A nanobody that settles on this face of the target has two kinds of surface to satisfy at once. Lysines line the site, Lys18, Lys26 and Lys67 among them, and each is a positive charge that would welcome an acid. Between them lie greasy patches built from Ile15, Phe56 and several prolines, which offer no charge and reward only shape and bulk. A good binder has to serve both without spending its loops on one alone. The target is the fimbrial biogenesis chaperone from Escherichia coli, part of a family that escorts pilus subunits before they are assembled. Nothing here has been tested at the bench: the structures and the verdicts on binding alike are a model's predictions.

Target sequence: MNVPKKVDDAYKALIFSKSENQVHVKNPTPYYITMNDVKINEKSITSIKDFMVSPFSTLIIPEKNAKTISYSTINDYGGKTPTQNIKL

Starting nanobody: DVQLVESGGGLVQPGGSLRLSCAYSGSIGRYFFTDWYRQAPGKERELVAGIMIDRATYADSTNYADSVKGRFTISRDSAKNTVYLQMNSLKPEDTAVYYCNAFIARDDSVYNYWGQGTQVTVSS

Residues are numbered straight along each chain, not by an antibody scheme. In the starting design, the binder's CDR1 brings Phe33 against target residues Lys26, Asn27, Pro28, Phe56 and Ser57, while Asp35 forms a salt bridge with Lys26. From the framework, Glu44 pairs with Lys18 and Lys67. CDR3 adds Phe103 near Ile15 and Val110 near Pro28.

The opening variant changes Asp35 to Tyr, in CDR1. It ranks worse than the starting design, which stays the running best. Asp35 holds a salt bridge with the target's Lys26, and the model finds no placement for Tyr35 that it trusts. Tyrosine carries no negative charge, so the likely cost is an unanswered lysine.

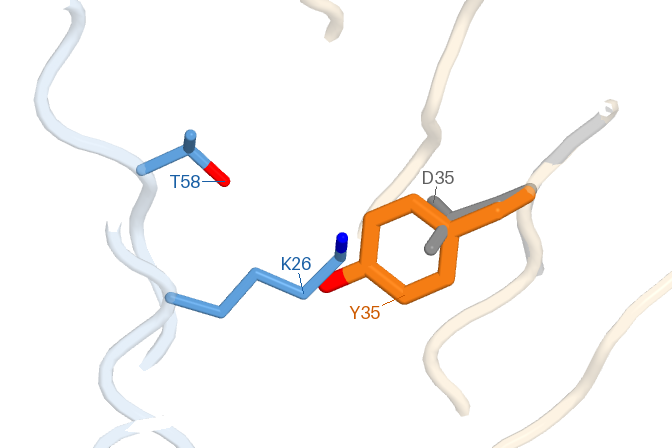
Asp35 to Tyr, with the old side chain in gray, the new one in orange and target residues Lys26 and Thr58 in blue. Throughout, dashed lines are the polar contacts of just the one model drawn; some don't hold up in repeat predictions, and the text doesn't count them.

Next, Ala105 to Tyr, in the middle of CDR3. This edit is computed to be favorable, and the variant becomes the running best. Ala105 only grazes the target's Pro28, whereas Tyr105 rests against Val7, Pro30 and Phe56. A large aromatic ring can cover greasy surface that a methyl group cannot reach, which probably accounts for the gain.

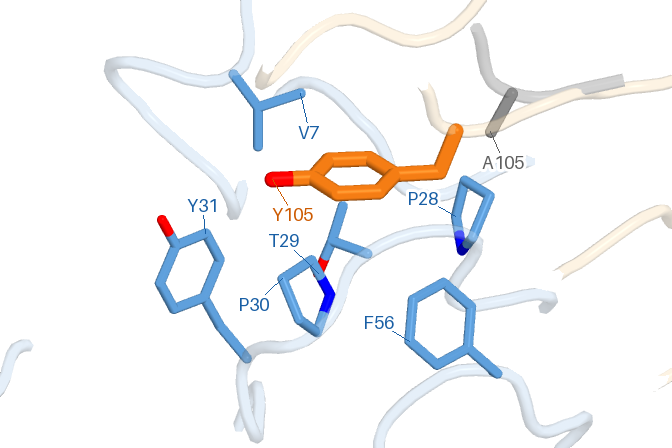
Ala105 to Tyr, beside target residues Val7, Pro28, Thr29, Pro30, Tyr31 and Phe56.

A nearby CDR3 position is edited in the following variant, Phe103 to Leu. It ranks better and is carried forward. Both side chains sit against the same two target residues, Ile15 and Lys26, so the contacts do not show where the improvement comes from. What they do show is that leucine, though smaller and not aromatic, keeps this greasy contact.

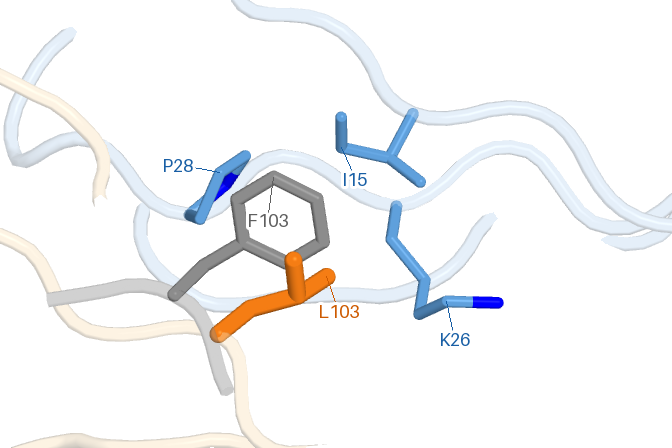
Phe103 to Leu, with target residues Ile15, Lys26 and Pro28.

Two edits arrive together in the next variant: Tyr31 to Arg in CDR1 and Ile104 to Phe in CDR3. Predicted binding is improved, and the pair joins the running best. Arg31 still lies against the target's Phe56, as Tyr31 did, and Phe104 now skims Pro28, where Ile104 had no lasting contact. Around them, Tyr105 shifts from Phe56 toward Ala13 and Pro28, Tyr37 gains a hydrogen bond to Ser17, and Val110 leaves Pro28. Added aromatic surface near a proline may help, but this variant cannot say which edit matters.

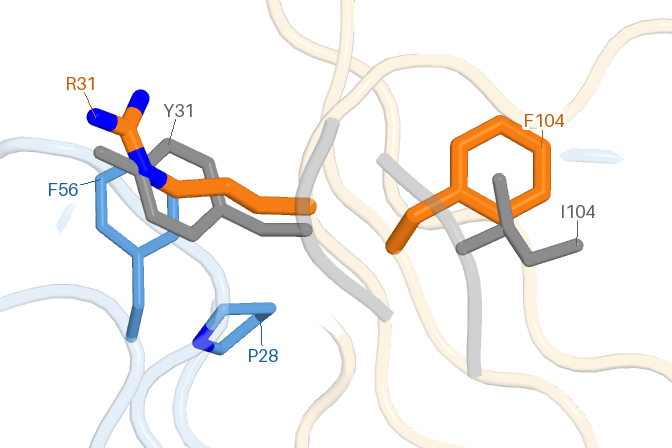
Tyr31 to Arg and Ile104 to Phe, near target residues Pro28 and Phe56.

Arg31 to Ala then tests that CDR1 position by itself. The edit is computed to be unfavorable, and Arg31 stays. Ala31 still touches the target's Phe56, but alanine is much shorter than arginine and so probably covers less of the ring. Elsewhere, the hydrogen bond from Tyr37 to Ser17 disappears, as does the packing of Val110 on Ile15.

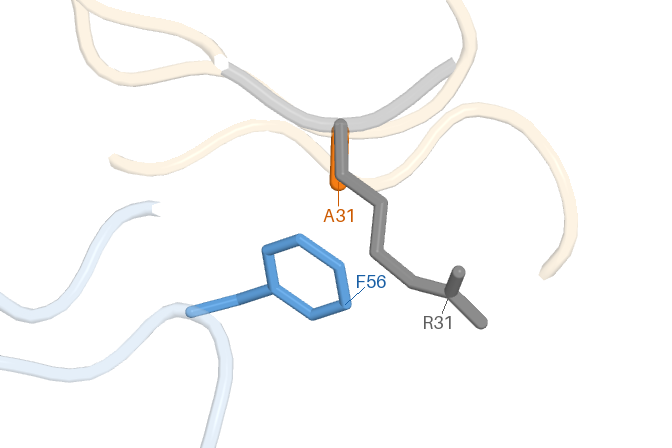
Arg31 to Ala, with target residue Phe56.

The next variant carries Ser109 to Pro and Tyr111 to Thr, both late in CDR3. It ranks far worse, and the running best is unchanged. Before the edits, Ser109 grazes the target's Pro4, Lys5 and Lys6, while Tyr111 packs against Pro4; afterward neither position has a steady contact. The backbone pairing between Asp108 and Val7 is gone too, along with the salt bridge from Glu44 to Lys67. Proline is rigid and threonine is small, so either could be to blame, and the pair does not separate them.

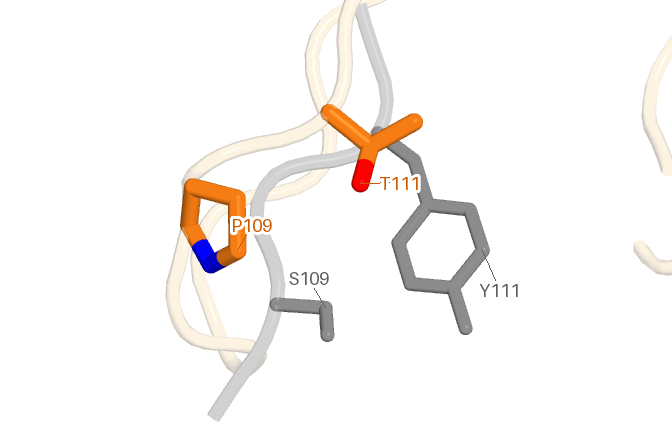
Ser109 to Pro and Tyr111 to Thr, with the old binder laid onto the new pose and no target residue close enough to be drawn.

Leu103 to Ser and Asp108 to Gly, both in CDR3, make up another double variant. Predicted binding is essentially unchanged, so the running best stands. Leu103 packs on the target's Ile15, Lys26 and Pro28, while Ser103 merely brushes the first two. Gly108 keeps the hydrogen bonding with Val7, which runs backbone to backbone and so does not depend on the side chain. Hydrogen bonds from Tyr37 to Ser17 and Lys26 are lost, yet the ranking hardly moves, and the contacts do not explain why.

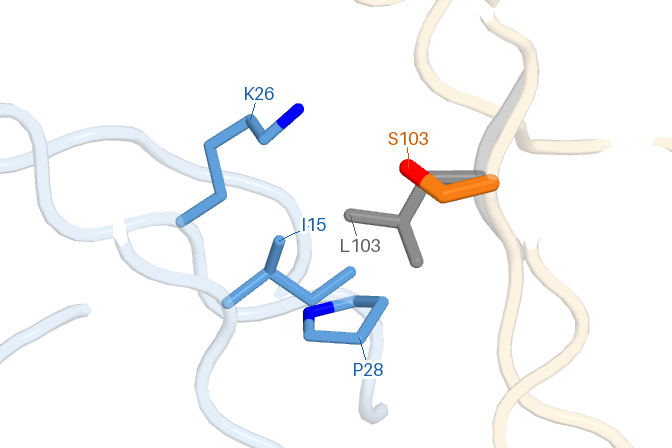
Leu103 to Ser, with target residues Ile15, Lys26 and Pro28.

Position 103 comes up again, now as Leu103 to Tyr alone. The variant ranks about level with the running best, which is kept. Tyr103 stays against the target's Ile15 and Pro28 and adds a hydrogen bond to the backbone of Ala13, but it gives up Lys26. The hydrogen bonds of Tyr37 also vanish. Gains and losses may roughly cancel.

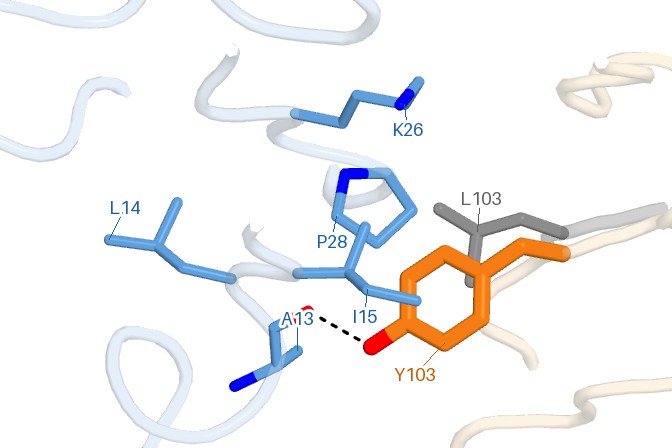
Leu103 to Tyr, beside target residues Ala13, Leu14, Ile15, Lys26 and Pro28.

Farther along CDR3, Asn112 to Ile swaps a polar side chain for a greasy one. The model sees no real difference, and Asn112 remains. Asn112 grazes the target's Asn2 and Ile15; Ile112 grazes those two plus Met1 and Val3. Such glancing contact probably gives either side chain little influence.

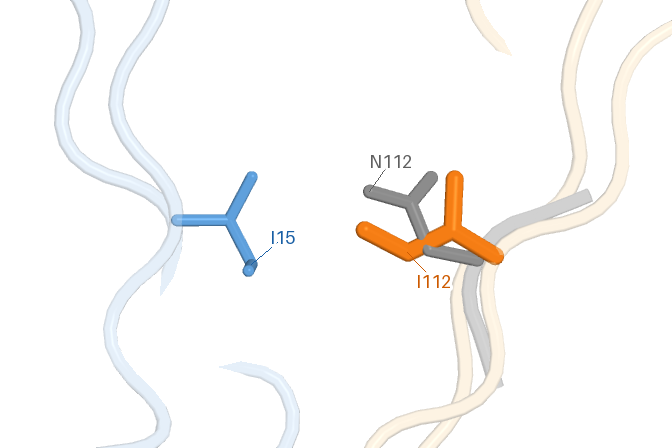
Asn112 to Ile, with target residue Ile15.

Val110 to Trp and Tyr111 to Pro are then tried together in CDR3. The variant ranks worse and is set aside. Val110 sits against the target's Val7, Ala13 and Ile15 and pairs backbone to backbone with Lys5; Trp110 packs on Lys12, Ala13 and Pro28 instead. Pro111 loses the contact Tyr111 made with Pro4, and the backbone pairing of Asp108 with Val7 goes as well. Tryptophan may simply be too bulky for the place valine fills, though the proline could equally be responsible.

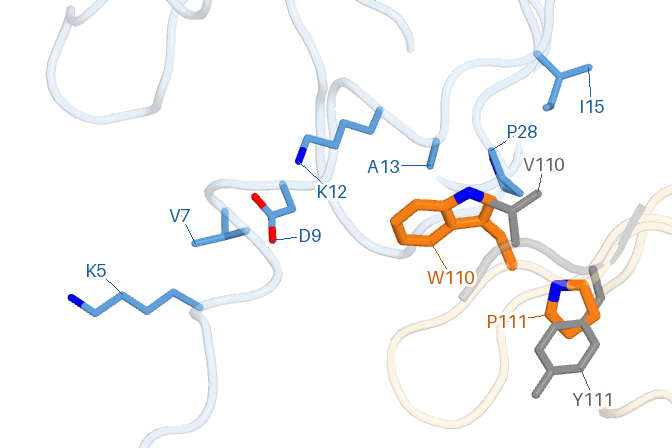
Val110 to Trp and Tyr111 to Pro, near target residues Lys5, Val7, Asp9, Lys12, Ala13, Ile15 and Pro28.

In CDR1 and CDR3 respectively, Phe33 to Pro is paired with Asp107 to Val. This combination ranks far worse, and the running best holds. Phe33 covers the target's Lys26, Asn27, Pro28, Phe56 and Ser57, while Asp107 only grazes Lys6. The model cannot place the new side chains with confidence. Losing the broad aromatic surface of Phe33 is a plausible cause, but the double edit leaves that open.

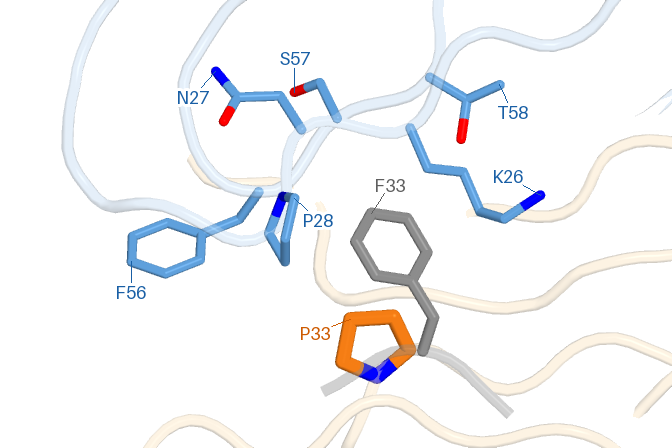
Phe33 to Pro, with target residues Lys26, Asn27, Pro28, Phe56, Ser57 and Thr58.

Another CDR3 pair follows, Phe104 to Arg with Tyr105 to Trp. It is computed to be unfavorable, and both original residues stay. Arg104 loses the light touch Phe104 had on the target's Pro28. Trp105 keeps Ala13, Thr29 and Pro30 and swaps Pro28 for Val7, so aromatic packing survives. These modest shifts do not clearly explain the drop, nor show which edit causes it.

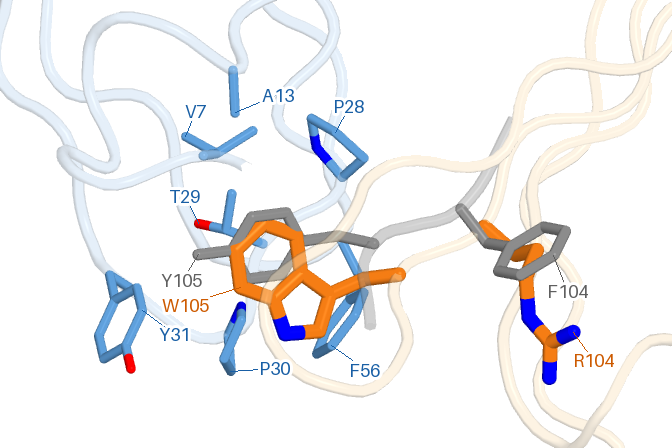
Phe104 to Arg and Tyr105 to Trp, around target residues Val7, Ala13, Pro28, Thr29, Pro30, Tyr31 and Phe56.

Phe33 to Ile examines the CDR1 aromatic without a partner edit. Predicted binding is strongly reduced, and Phe33 is retained. Ile33 still packs on the target's Lys26 and Pro28 but no longer reaches Asn27, Phe56 or Ser57. Isoleucine is greasy yet smaller and lacks a ring, so here greasiness alone appears not to be enough.

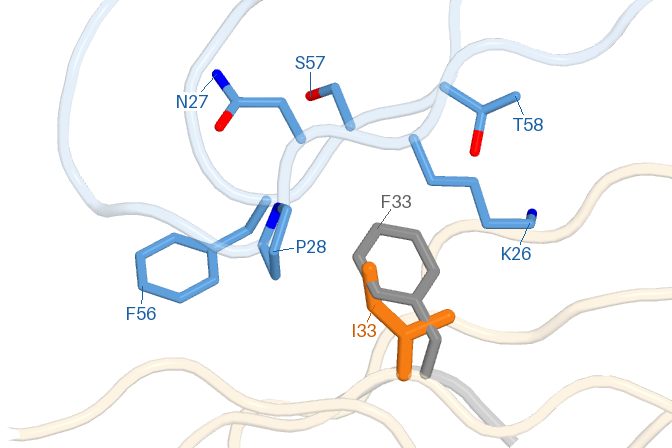
Phe33 to Ile, with target residues Lys26, Asn27, Pro28, Phe56, Ser57 and Thr58.

Phe32 to Tyr in CDR1 now joins Asp108 to Gly in CDR3. The variant ranks better and becomes the running best. Neither Phe32 nor Tyr32 makes a steady contact with the target, and Gly108 preserves the backbone pairing with Val7. The contacts therefore offer no reason for the gain, and the two edits cannot be given separate credit.

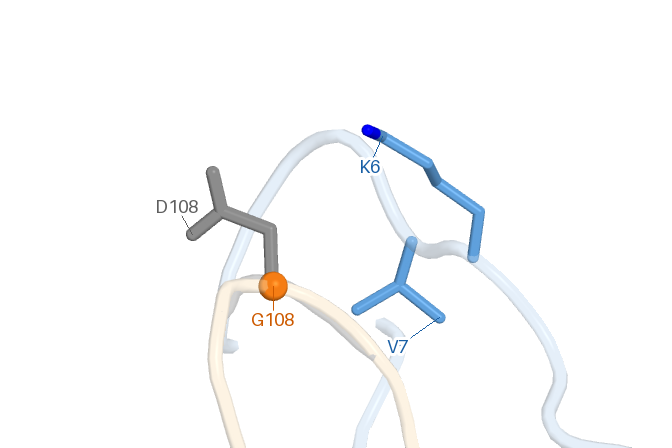
Asp108 to Gly, with target residues Lys6 and Val7.

Arg31 to Ser and Asp35 to Leu, both in CDR1, are introduced together. The outcome is a far worse ranking, and neither is kept. Arg31 packs on the target's Phe56 and Asp35 bridges to Lys26, but the model has no trusted position for either replacement. Leucine cannot answer a lysine's charge, which probably contributes, while the loss of arginine's length may add to it.

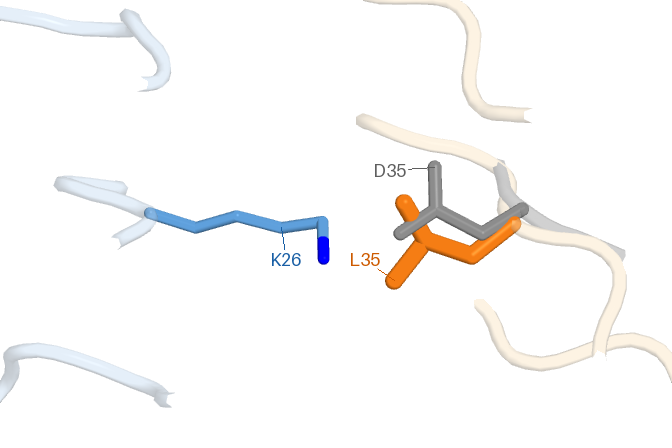
Asp35 to Leu, with target residue Lys26.

Near the end of CDR3, Tyr113 to His replaces one ring with a smaller, more polar one. The variant ranks worse, so Tyr113 stays. Tyr113 packs on the target's Asn2 and Val3, whereas His113 keeps only Asn2. The lost contact with greasy Val3 likely matters.

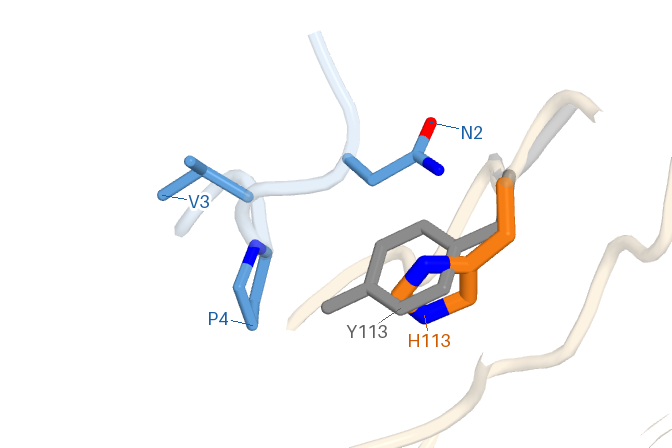
Tyr113 to His, with target residues Asn2, Val3 and Pro4.

The overall best is therefore the variant that added Tyr32 and Gly108. It also carries Arg31, Leu103, Phe104 and Tyr105, and it is predicted to bind far better than the starting design.

Final nanobody: DVQLVESGGGLVQPGGSLRLSCAYSGSIGRRYFTDWYRQAPGKERELVAGIMIDRATYADSTNYADSVKGRFTISRDSAKNTVYLQMNSLKPEDTAVYYCNALFYRDGSVYNYWGQGTQVTVSS

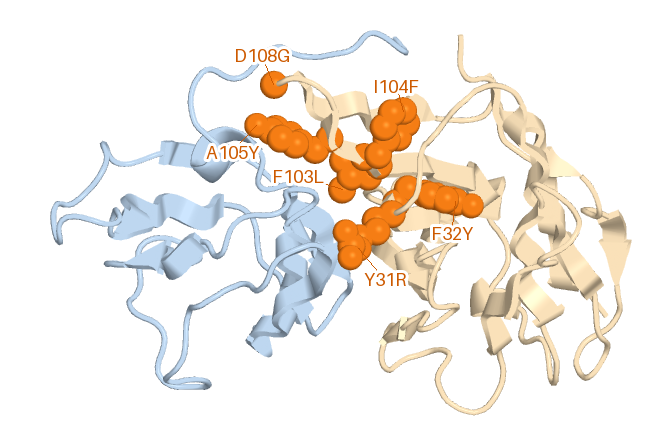
The whole final complex, with the target in pale blue, the binder in pale orange and the side chains that differ from the start as orange spheres.

What the predictions favor is a binder that meets this target's lysines with acids and its greasy patches with well-placed bulk. Position 33 wants phenylalanine: isoleucine alone ranks far worse, as does proline alongside a second edit. Position 35 wants an acid facing Lys26, since tyrosine ranks worse and leucine, in a pair, far worse. Glu44 plays a similar part toward Lys18 and Lys67, though it was never varied.

In CDR3, tyrosine at 105 is clearly favored over alanine, with tryptophan untested on its own. Tyrosine at 113 is favored over histidine. Position 31 prefers arginine to alanine, but its advantage over the original tyrosine is unproven, because that edit came with another. Position 103 is forgiving: leucine ranks above phenylalanine, tyrosine matches it, and serine in a pair does no harm. Position 112 is similarly relaxed, and glycine at 108 is tolerated where the backbone does the bonding.

What to avoid is removing the acid opposite Lys26 or trimming the aromatic at 33. More tentatively, keep valine at 110 and tyrosine at 111, and be wary of proline at 109 or 111, since those warnings rest on paired edits.